Mutations in a minibinder against a bacterial toxin

The target was a bacterial toxin, or possibly one domain of it: MEIGPTALKRKWTRDDILHALEHRHIDYGIEDDDPPRTWVFGFARDLTLLELLILHDTPGGRVIHCMKARPKELEKALRARGRR

The starting design was a 94-residue minibinder: QEPAAAGLSRRERRYIRRALRRMLRALEAALARLESDPGDALKLANGPSNVDTILAVLDRTLPPSPAKDRVRRRARRLKRRLQRRIRRARRRAQ

Here is the predicted structure of the unmutated complex.
């Protein structure tokens, strides 16, 4: 998993993002986009719930977004996951 | 904004409730691992706002029920515990 510079604009480091990916609670893929994207919600090492966006423009994907999870985005992901 | 319960099946509601409860359990486990280290408690400074995010989603997505009420009470207790622990840690770090 590659971590892009746009995911590192805030206080969370590469290790925090990797921790959130390993301890994710929700992932939700968006196939309609080109390239496809995946939202991930997981805890950083400081236990902040993070929202991450993975862009699938490479075989392993790239994290291009990281911030504190927003309630409306978490709700969207949970509703989408609950339908599957 | 659509009504919280509109369009959600029983399966969807169960999934959401369980996912939110799982997030609360992770925060509870982290709090339980903090022994007496004031620096470690400050790592949870965003804990109360995480609980607020969980509560907001819970209240927007699930209709009233005993199961929802149990999750809400658990979340509110956790938020109070986090706030007390963070305040204590901040005072000791000054």
């Amino acid at each position: 998993m590659e971590i892009g510079p746009t995911a590192l604009k805030r206080k969370w480091t590469r290790d925090d993002i990797l921790h959130a990916l390993e301890h994710r609670h929700i992932d939700y893929g968006i196939e309609d986009d080109d390239p496809p994207r995946t939202w991930v919600f997981g805890f950083a090492r400081d236990l902040t719930l993070l929202e991450l966006l993975i862009l699938h423009d490479t075989p392993g994907g790239r994290v291009i977004h990281c911030m504190k999870a927003r309630p409306k985005e978490l709700e969207k992901a949970l509703r989408a996951r609950g339908r599957r | 904004q659509e009504p919280a319960a509109a369009g959600l099946s029983r399966r969807e509601r169960r999934y959401i409730r369980r996912a939110l409860r799982r997030m609360l359990r992770a925060l509870e486990a982290a709090l339980a691992r903090l022994e007496s280290d004031p620096g470690d408690a400050l790592k949870l400074a965003n804990g109360p706002s995480n609980v607020d995010t969980i509560l907001a989603v819970l209240d927007r997505t699930l209709p009233p029920s005993p199961a929802k009420d149990r999750v809400r009470r658990r979340a509110r207790r956790l938020k109070r515990r986090l706030q007390r622990r963070i305040r204590r840690a901040r005072r000791r770090a000054q």

The site combined a helical stretch of the target, from Pro71 to Arg83, with strands carrying His25, Phe43, Leu47 and Leu49. The binder's first helix ran from target Gly82 past Leu78 to Phe43, and its second from target Leu47 past Pro71 to Glu75. All structures and binding effects here were computed, not measured. Each variant was made from, and compared with, the working design, meaning the best so far.

1. When we introduced p.Thr53Phe/p.Val57Trp, we saw far looser predicted binding. On the binder's second helix, Thr53 had rested on target Pro71, and Val57 on Pro71, Leu74 and Glu75. The aromatic replacements reached further, to target Leu49, Ala69 and Leu78, but the first helix lost contacts with target Leu78, Gly82 and Arg83. Bulk on one helix may have unseated the other.

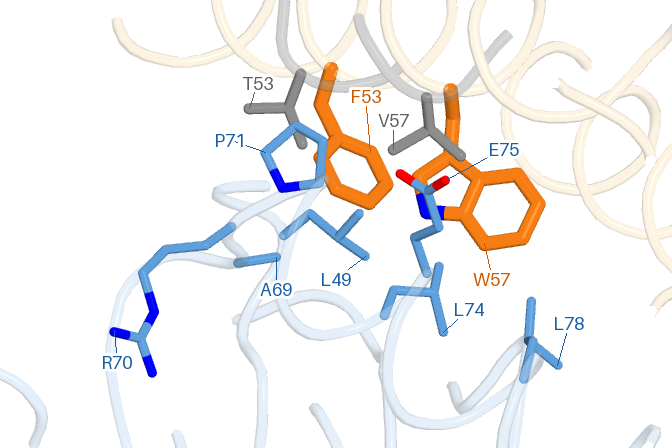
Mutations p.Thr53Phe/p.Val57Trp near target Leu49, Pro71, Leu74 and Leu78, with old side chains gray, new ones orange and target residues blue. Each close-up shows one of several predicted models, with close polar atoms joined by dashes; the text follows the consensus of the predictions, so the two can differ.

2. The binder with p.Ala19Gly/p.Leu44Val was a weaker predicted hit than the working design. Binder position 19 still grazed target Leu78, and position 44 still met target Leu47, while binder Asn46 stopped packing against target Thr48. Glycine's flexibility may have destabilized the first helix, though the mutations were not separated.

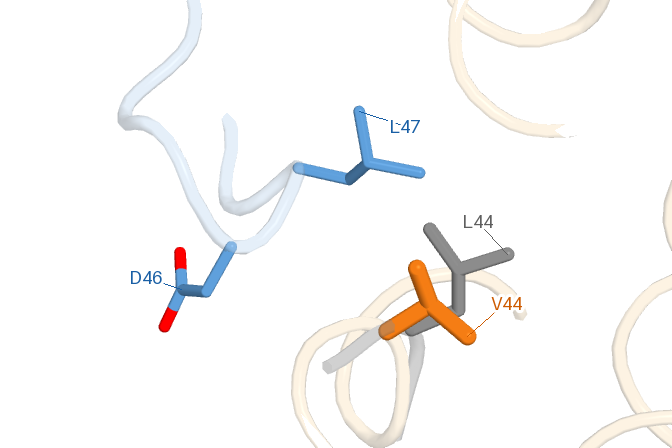
Mutation p.Leu44Val beside target Asp46 and Leu47.

3. The p.Leu8Met/p.Glu12Asn substitutions were neutral with respect to predicted affinity. In the binder's loop, Met8 only brushed target Arg79, where leucine had packed, and binder Asn12 kept target Gly82 but lost Arg83. This edge of the interface appeared forgiving.

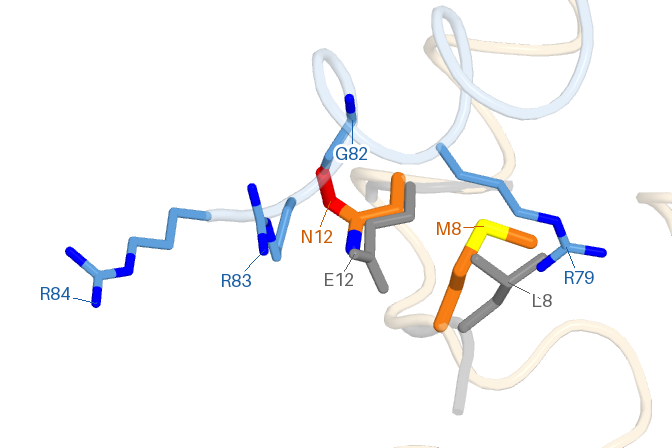
Mutations p.Leu8Met/p.Glu12Asn near target Arg79, Gly82 and Arg83.

4. With p.Arg22Ser/p.Ala56Trp, we saw predicted binding hold steady. Binder Ser22 hydrogen-bonded to target His25, whose backbone the arginine had bound. Binder Trp56 spread beyond alanine's contact with target Pro71 onto Lys72 and Glu75. Covering these flexible, charged side chains brought no evident net benefit.

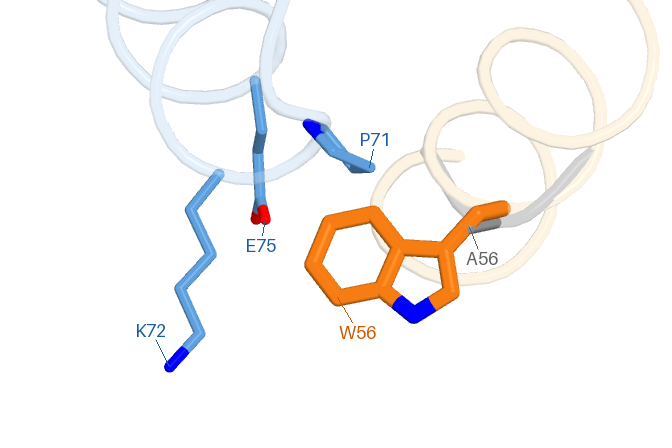
Mutation p.Ala56Trp beside target Pro71, Lys72 and Glu75.

5. The binder carrying p.Glu12Lys/p.Ala56Ile was modelled as a comparable hit to the working design. Its Lys12 added a hydrogen bond to the backbone of target Arg79 but put positive charge near target Arg83, effects that may have cancelled. Binder Ile56 leaned on target Pro71, as alanine had.

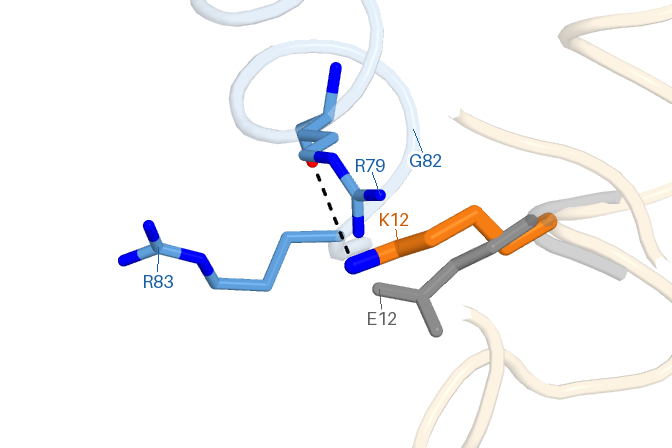
Mutation p.Glu12Lys near target Arg79, Gly82 and Arg83.

6. The p.Leu8Val/p.Leu44Ile substitutions left computed affinity about unchanged. Binder Val8 retained the contact with target Arg79, and binder Ile44 the one with target Leu47. Both remained aliphatic, and the altered branching seemed to matter little.

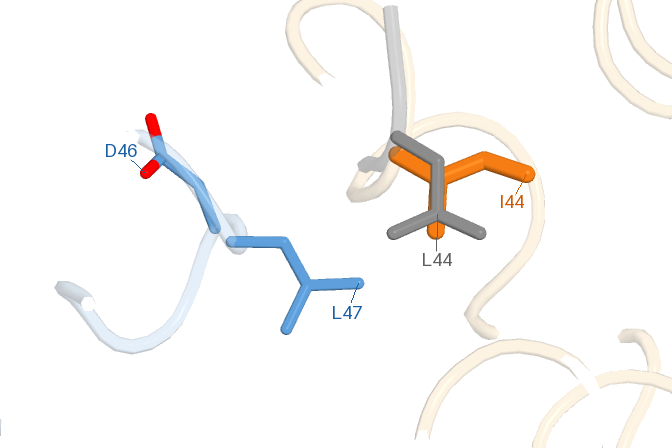
Mutation p.Leu44Ile beside target Asp46 and Leu47.

7. When we introduced p.Leu44Val/p.Asn46Gly, we saw tighter predicted binding. Binder Asn46 had packed against and hydrogen-bonded to target Thr48, whereas Gly46 made a backbone-to-backbone hydrogen bond with target Asp46. Binder Val44 stayed on target Leu47, and binder Met23 traded target Ile26 and Leu74 for Leu49. Glycine may have let the second helix approach the target's loop, although it was not tested alone. This variant became the working design.

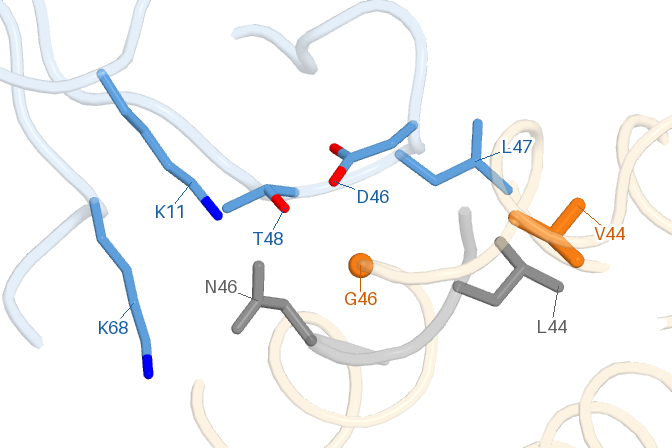
Mutations p.Leu44Val/p.Asn46Gly near target Asp46, Leu47, Thr48 and Lys68.

8. The binder with p.Lys43His/p.Ala56Val was a stronger predicted hit than the working design. Its His43, like the lysine, only skimmed target Arg45, Asp46 and Leu47, and its Val56 kept alanine's contact with target Pro71, so the contacts explained little. Less positive charge near target Arg45, or a snugger fit on the proline, might have helped. Both mutations were carried forward.

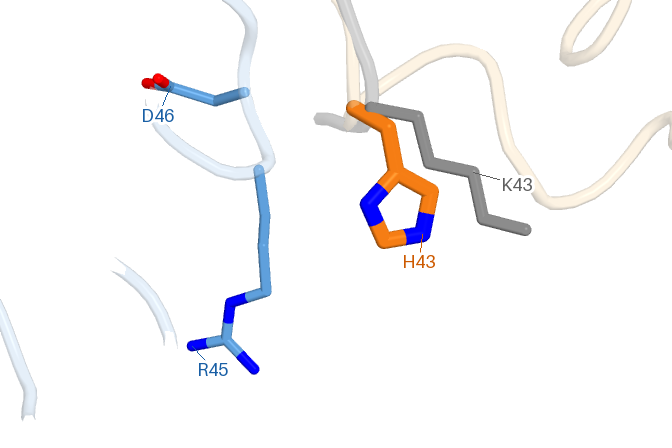
Mutation p.Lys43His beside target Arg45 and Asp46.

9. The p.Leu20Phe/p.His43Tyr substitutions were neutral for modelled affinity. Binder Phe20 took over leucine's contact with target Leu78, and binder Tyr43 remained at the fringe of target Arg45, Asp46 and Leu47. Neither larger side chain found a new partner.

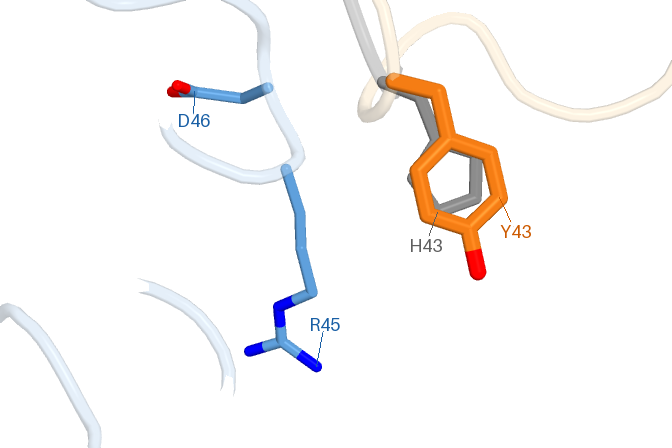
Mutation p.His43Tyr beside target Arg45 and Asp46.

10. On introducing p.Ser49Gly/p.Asn50Thr, we saw steady predicted binding. Binder Ser49 had made only glancing contact with target Thr48 and Lys68, so there was probably little to lose. Binder Thr50 preserved asparagine's hydrogen bond to the target backbone at Leu47 and added one at Leu49, suggesting that either small polar residue suited this strand.

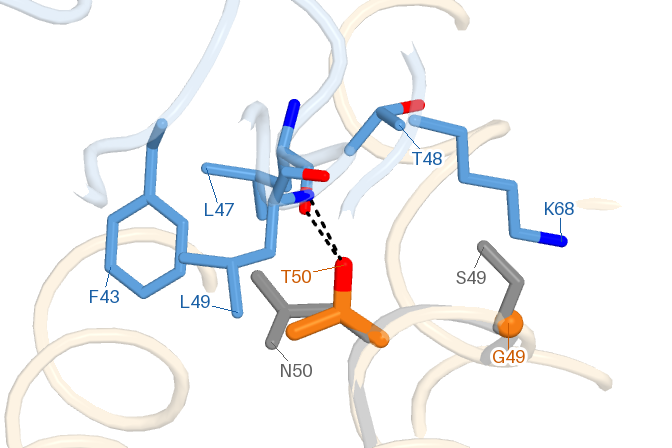
Mutations p.Ser49Gly/p.Asn50Thr near target Leu47, Thr48, Leu49 and Lys68.

11. The binder bearing p.Leu27Glu/p.Arg60Ala was computed to be a weaker hit than the working design. Its Leu27 had lain against target Leu47, and Glu27 now placed a charge against hydrophobic Phe43 and Leu47. Binder Ala60 gave up arginine's packing and salt bridge with target Glu75, and binder Asn50 lost hold of the target strand. Stripping water from a carboxylate is costly, but either mutation could have contributed.

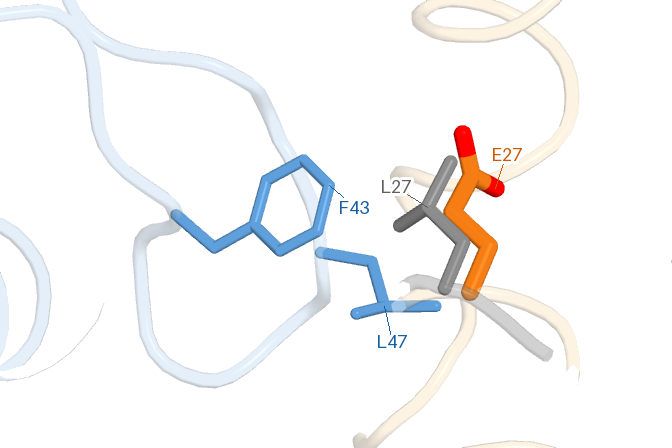
Mutation p.Leu27Glu beside target Phe43 and Leu47.

12. The p.Tyr15Phe/p.Gly47Ala substitutions sharply reduced predicted affinity. Binder Phe15 kept tyrosine's contacts with target Leu78, Arg81 and Gly82 and added Ile26. Binder Ala47 pressed on target Leu47, which glycine had scarcely reached, while binder Leu20, Leu27 and Ala30 lost their packing. Even a methyl group may have been enough to wedge the surfaces apart, though this pair alone could not establish that.

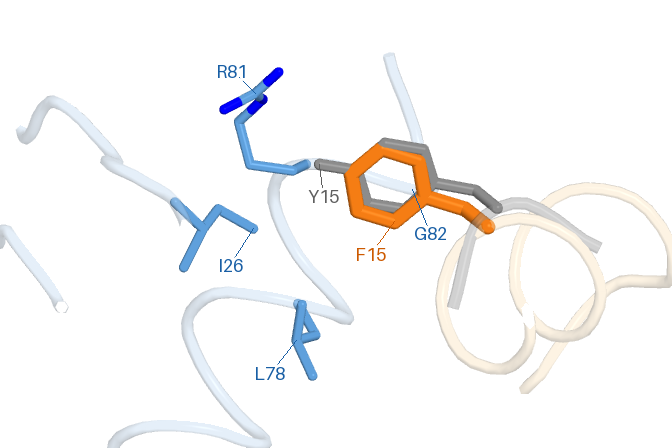
Mutation p.Tyr15Phe among target Ile26, Leu78, Arg81 and Gly82.

13. With p.Tyr15Phe/p.Asn50Thr, we saw little change in modelled binding. Binder Phe15 held target Arg81 and Gly82 but not Leu78, and binder Thr50 again bonded to the target backbone at Leu47 and Leu49. Since phenylalanine was tolerated here, suspicion for the previous loss shifted toward binder Ala47.

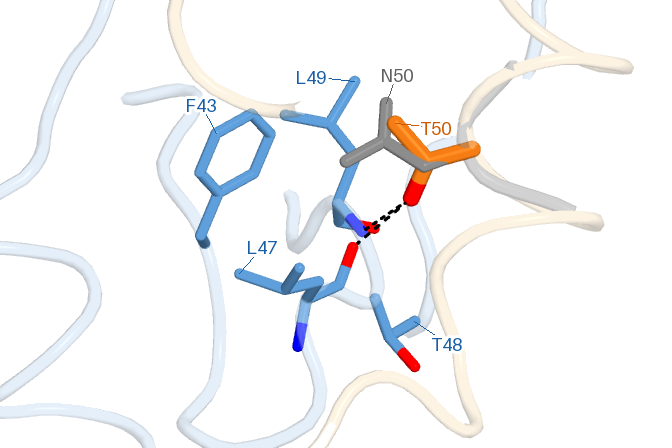
Mutation p.Asn50Thr near target Phe43, Leu47, Thr48 and Leu49.

14. The binder with p.Ala30Ser/p.Arg60Ile was a comparable predicted hit to the working design. Its position 30 moved from target Phe43 to Leu47, while its Ala26 and Leu27 picked up Phe43. Binder Ile60 still lay against target Glu75 without a salt bridge, suggesting that the charge pair was dispensable, at least while packing remained.

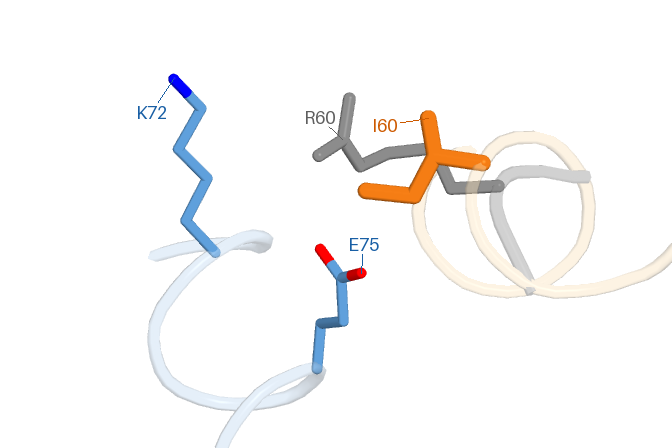
Mutation p.Arg60Ile beside target Lys72 and Glu75.

15. The p.Ala26Trp/p.Val44Lys substitutions reduced computed affinity. Where alanine had hardly met the target, binder Trp26 contacted target His19, His23, His25, Phe43 and Leu47. However, binder Lys44 abandoned valine's contact with target Leu47, and binder Ala45 lost its backbone hydrogen bond with target Asp46. The broader contact apparently failed to make up for a poorer fit at that loop.

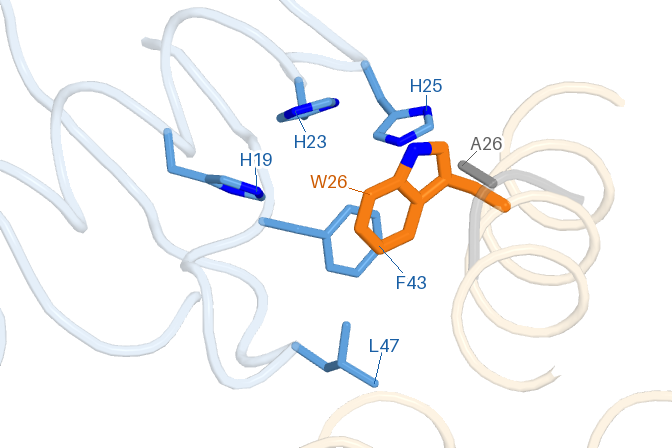
Mutation p.Ala26Trp among target His19, His23, His25, Phe43 and Leu47.

16. When we introduced p.Leu8Val/p.Gly47Leu, we saw much looser predicted binding. Binder Val8 stayed on target Arg79. The leucine replacing binder Gly47 pushed against target Leu47, which lost its contact with binder Leu27, and the backbone bond between binder Ala45 and target Asp46 disappeared. As Val8 had been tolerated in variant 6, crowding at binder position 47 seemed the likelier explanation.

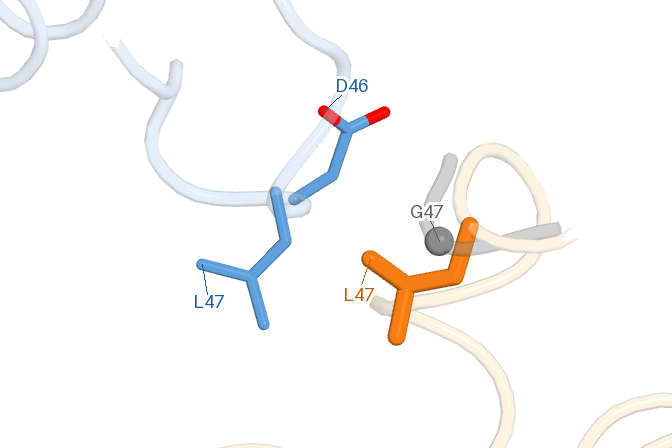
Mutation p.Gly47Leu beside target Asp46 and Leu47.

17. The binder carrying p.His43Pro/p.Asn50Thr was predicted to be on a par with the working design. Its Pro43 settled against target Asp46, which histidine had only brushed, and its Thr50 repeated the bonds to the target strand. Proline often breaks helices, but perhaps sat early enough in this one to be accommodated.

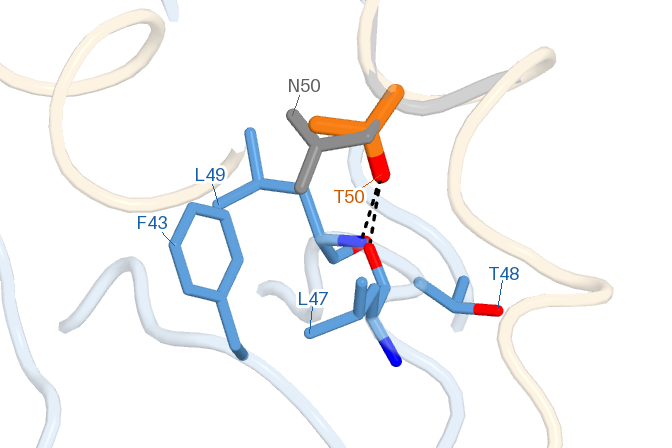
Mutation p.Asn50Thr alongside target Phe43, Leu47, Thr48 and Leu49.

18. The p.Ala19Ser/p.Met23Tyr substitutions greatly reduced modelled affinity. Binder Ser19 hydrogen-bonded to target His25, where alanine had merely grazed Leu78. Binder Met23 had fitted among target His25, Leu49 and Leu74, and tyrosine exchanged Leu74 for Phe43. Binder Leu20 and Asn50 also lost packing. A rigid ring may have fitted worse than flexible methionine, or serine may have weakened the helix.

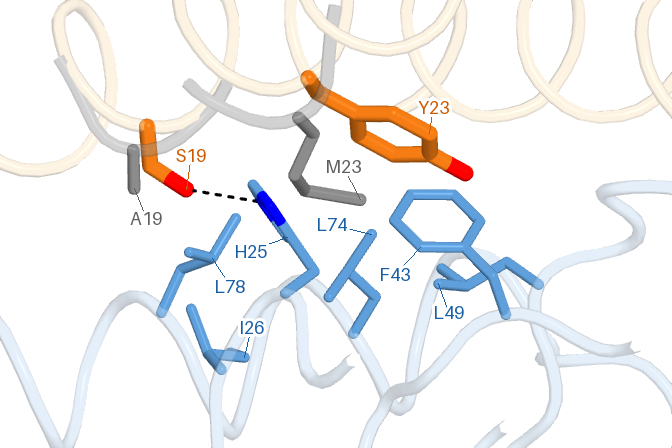
Mutations p.Ala19Ser/p.Met23Tyr among target His25, Phe43, Leu49, Leu74 and Leu78.

19. With p.Leu8Tyr/p.Ile16Phe, we saw predicted binding stay level. Binder Tyr8 kept target Arg79, binder Phe16 kept target Leu78 and Arg79, and both reached target Glu75, the tyrosine with a hydrogen bond. Binder Leu20 came away from target Leu78, possibly offsetting those gains.

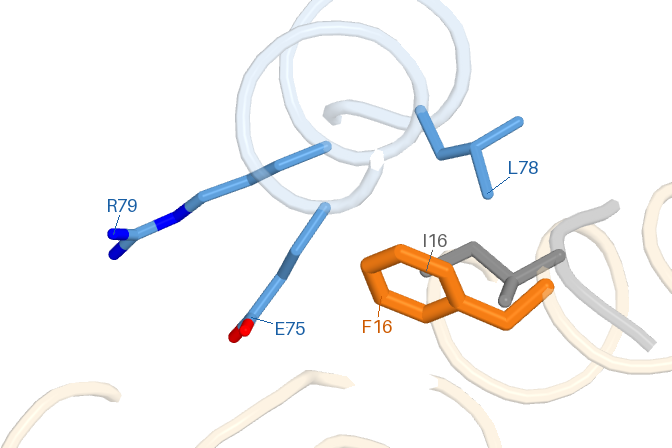
Mutation p.Ile16Phe near target Glu75, Leu78 and Arg79.

The best design overall was variant 8, which carried p.Lys43His/p.Leu44Val/p.Asn46Gly/p.Ala56Val and was predicted to bind far better than the start.

Its sequence was: QEPAAAGLSRRERRYIRRALRRMLRALEAALARLESDPGDALHVAGGPSNVDTILVVLDRTLPPSPAKDRVRRRARRLKRRLQRRIRRARRRAQ

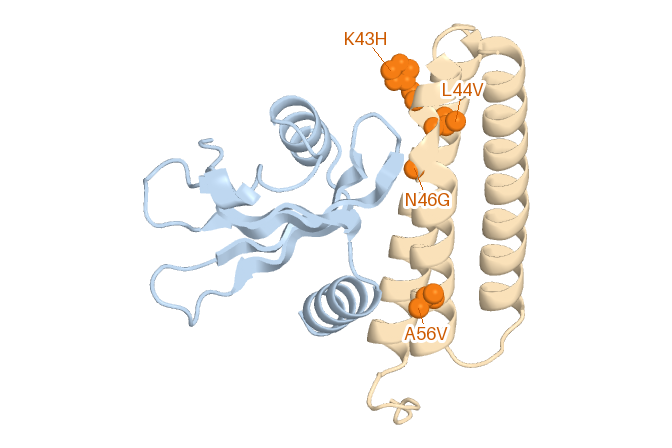
The whole final complex, with the target pale blue, the binder pale orange and side chains that differ from the start as orange spheres.

So what did this target want? The predictions favored mostly hydrophobic packing along the binder's first helix: Tyr15, Ile16 and Leu20 around target Leu78, flexible Met23 among target His25, Leu49 and Leu74, and Leu27 and a small residue at 30 over target Leu47 and Phe43. On the second helix they favored a close backbone approach, with binder Ala45 and Gly46 bonding to target Asp46, an aliphatic residue at 44, glycine at 47, and asparagine or threonine at 50 to bind the target strand. Compact binder Thr53, Val56 and Val57 covered target Pro71.

Binder positions 8, 12, 43 and 56 accepted varied side chains, and position 60 did not need its salt bridge. Because mutations came in pairs, the warnings remained inferences. The predictions went most strongly against variants with a side chain at binder position 47, aromatics at both 53 and 57, or serine at 19 with tyrosine at 23. They also went against those with glycine at 19 or a charge at 27 or 44. Overall, they favored a close fit of both helices over extra contact from bulky side chains.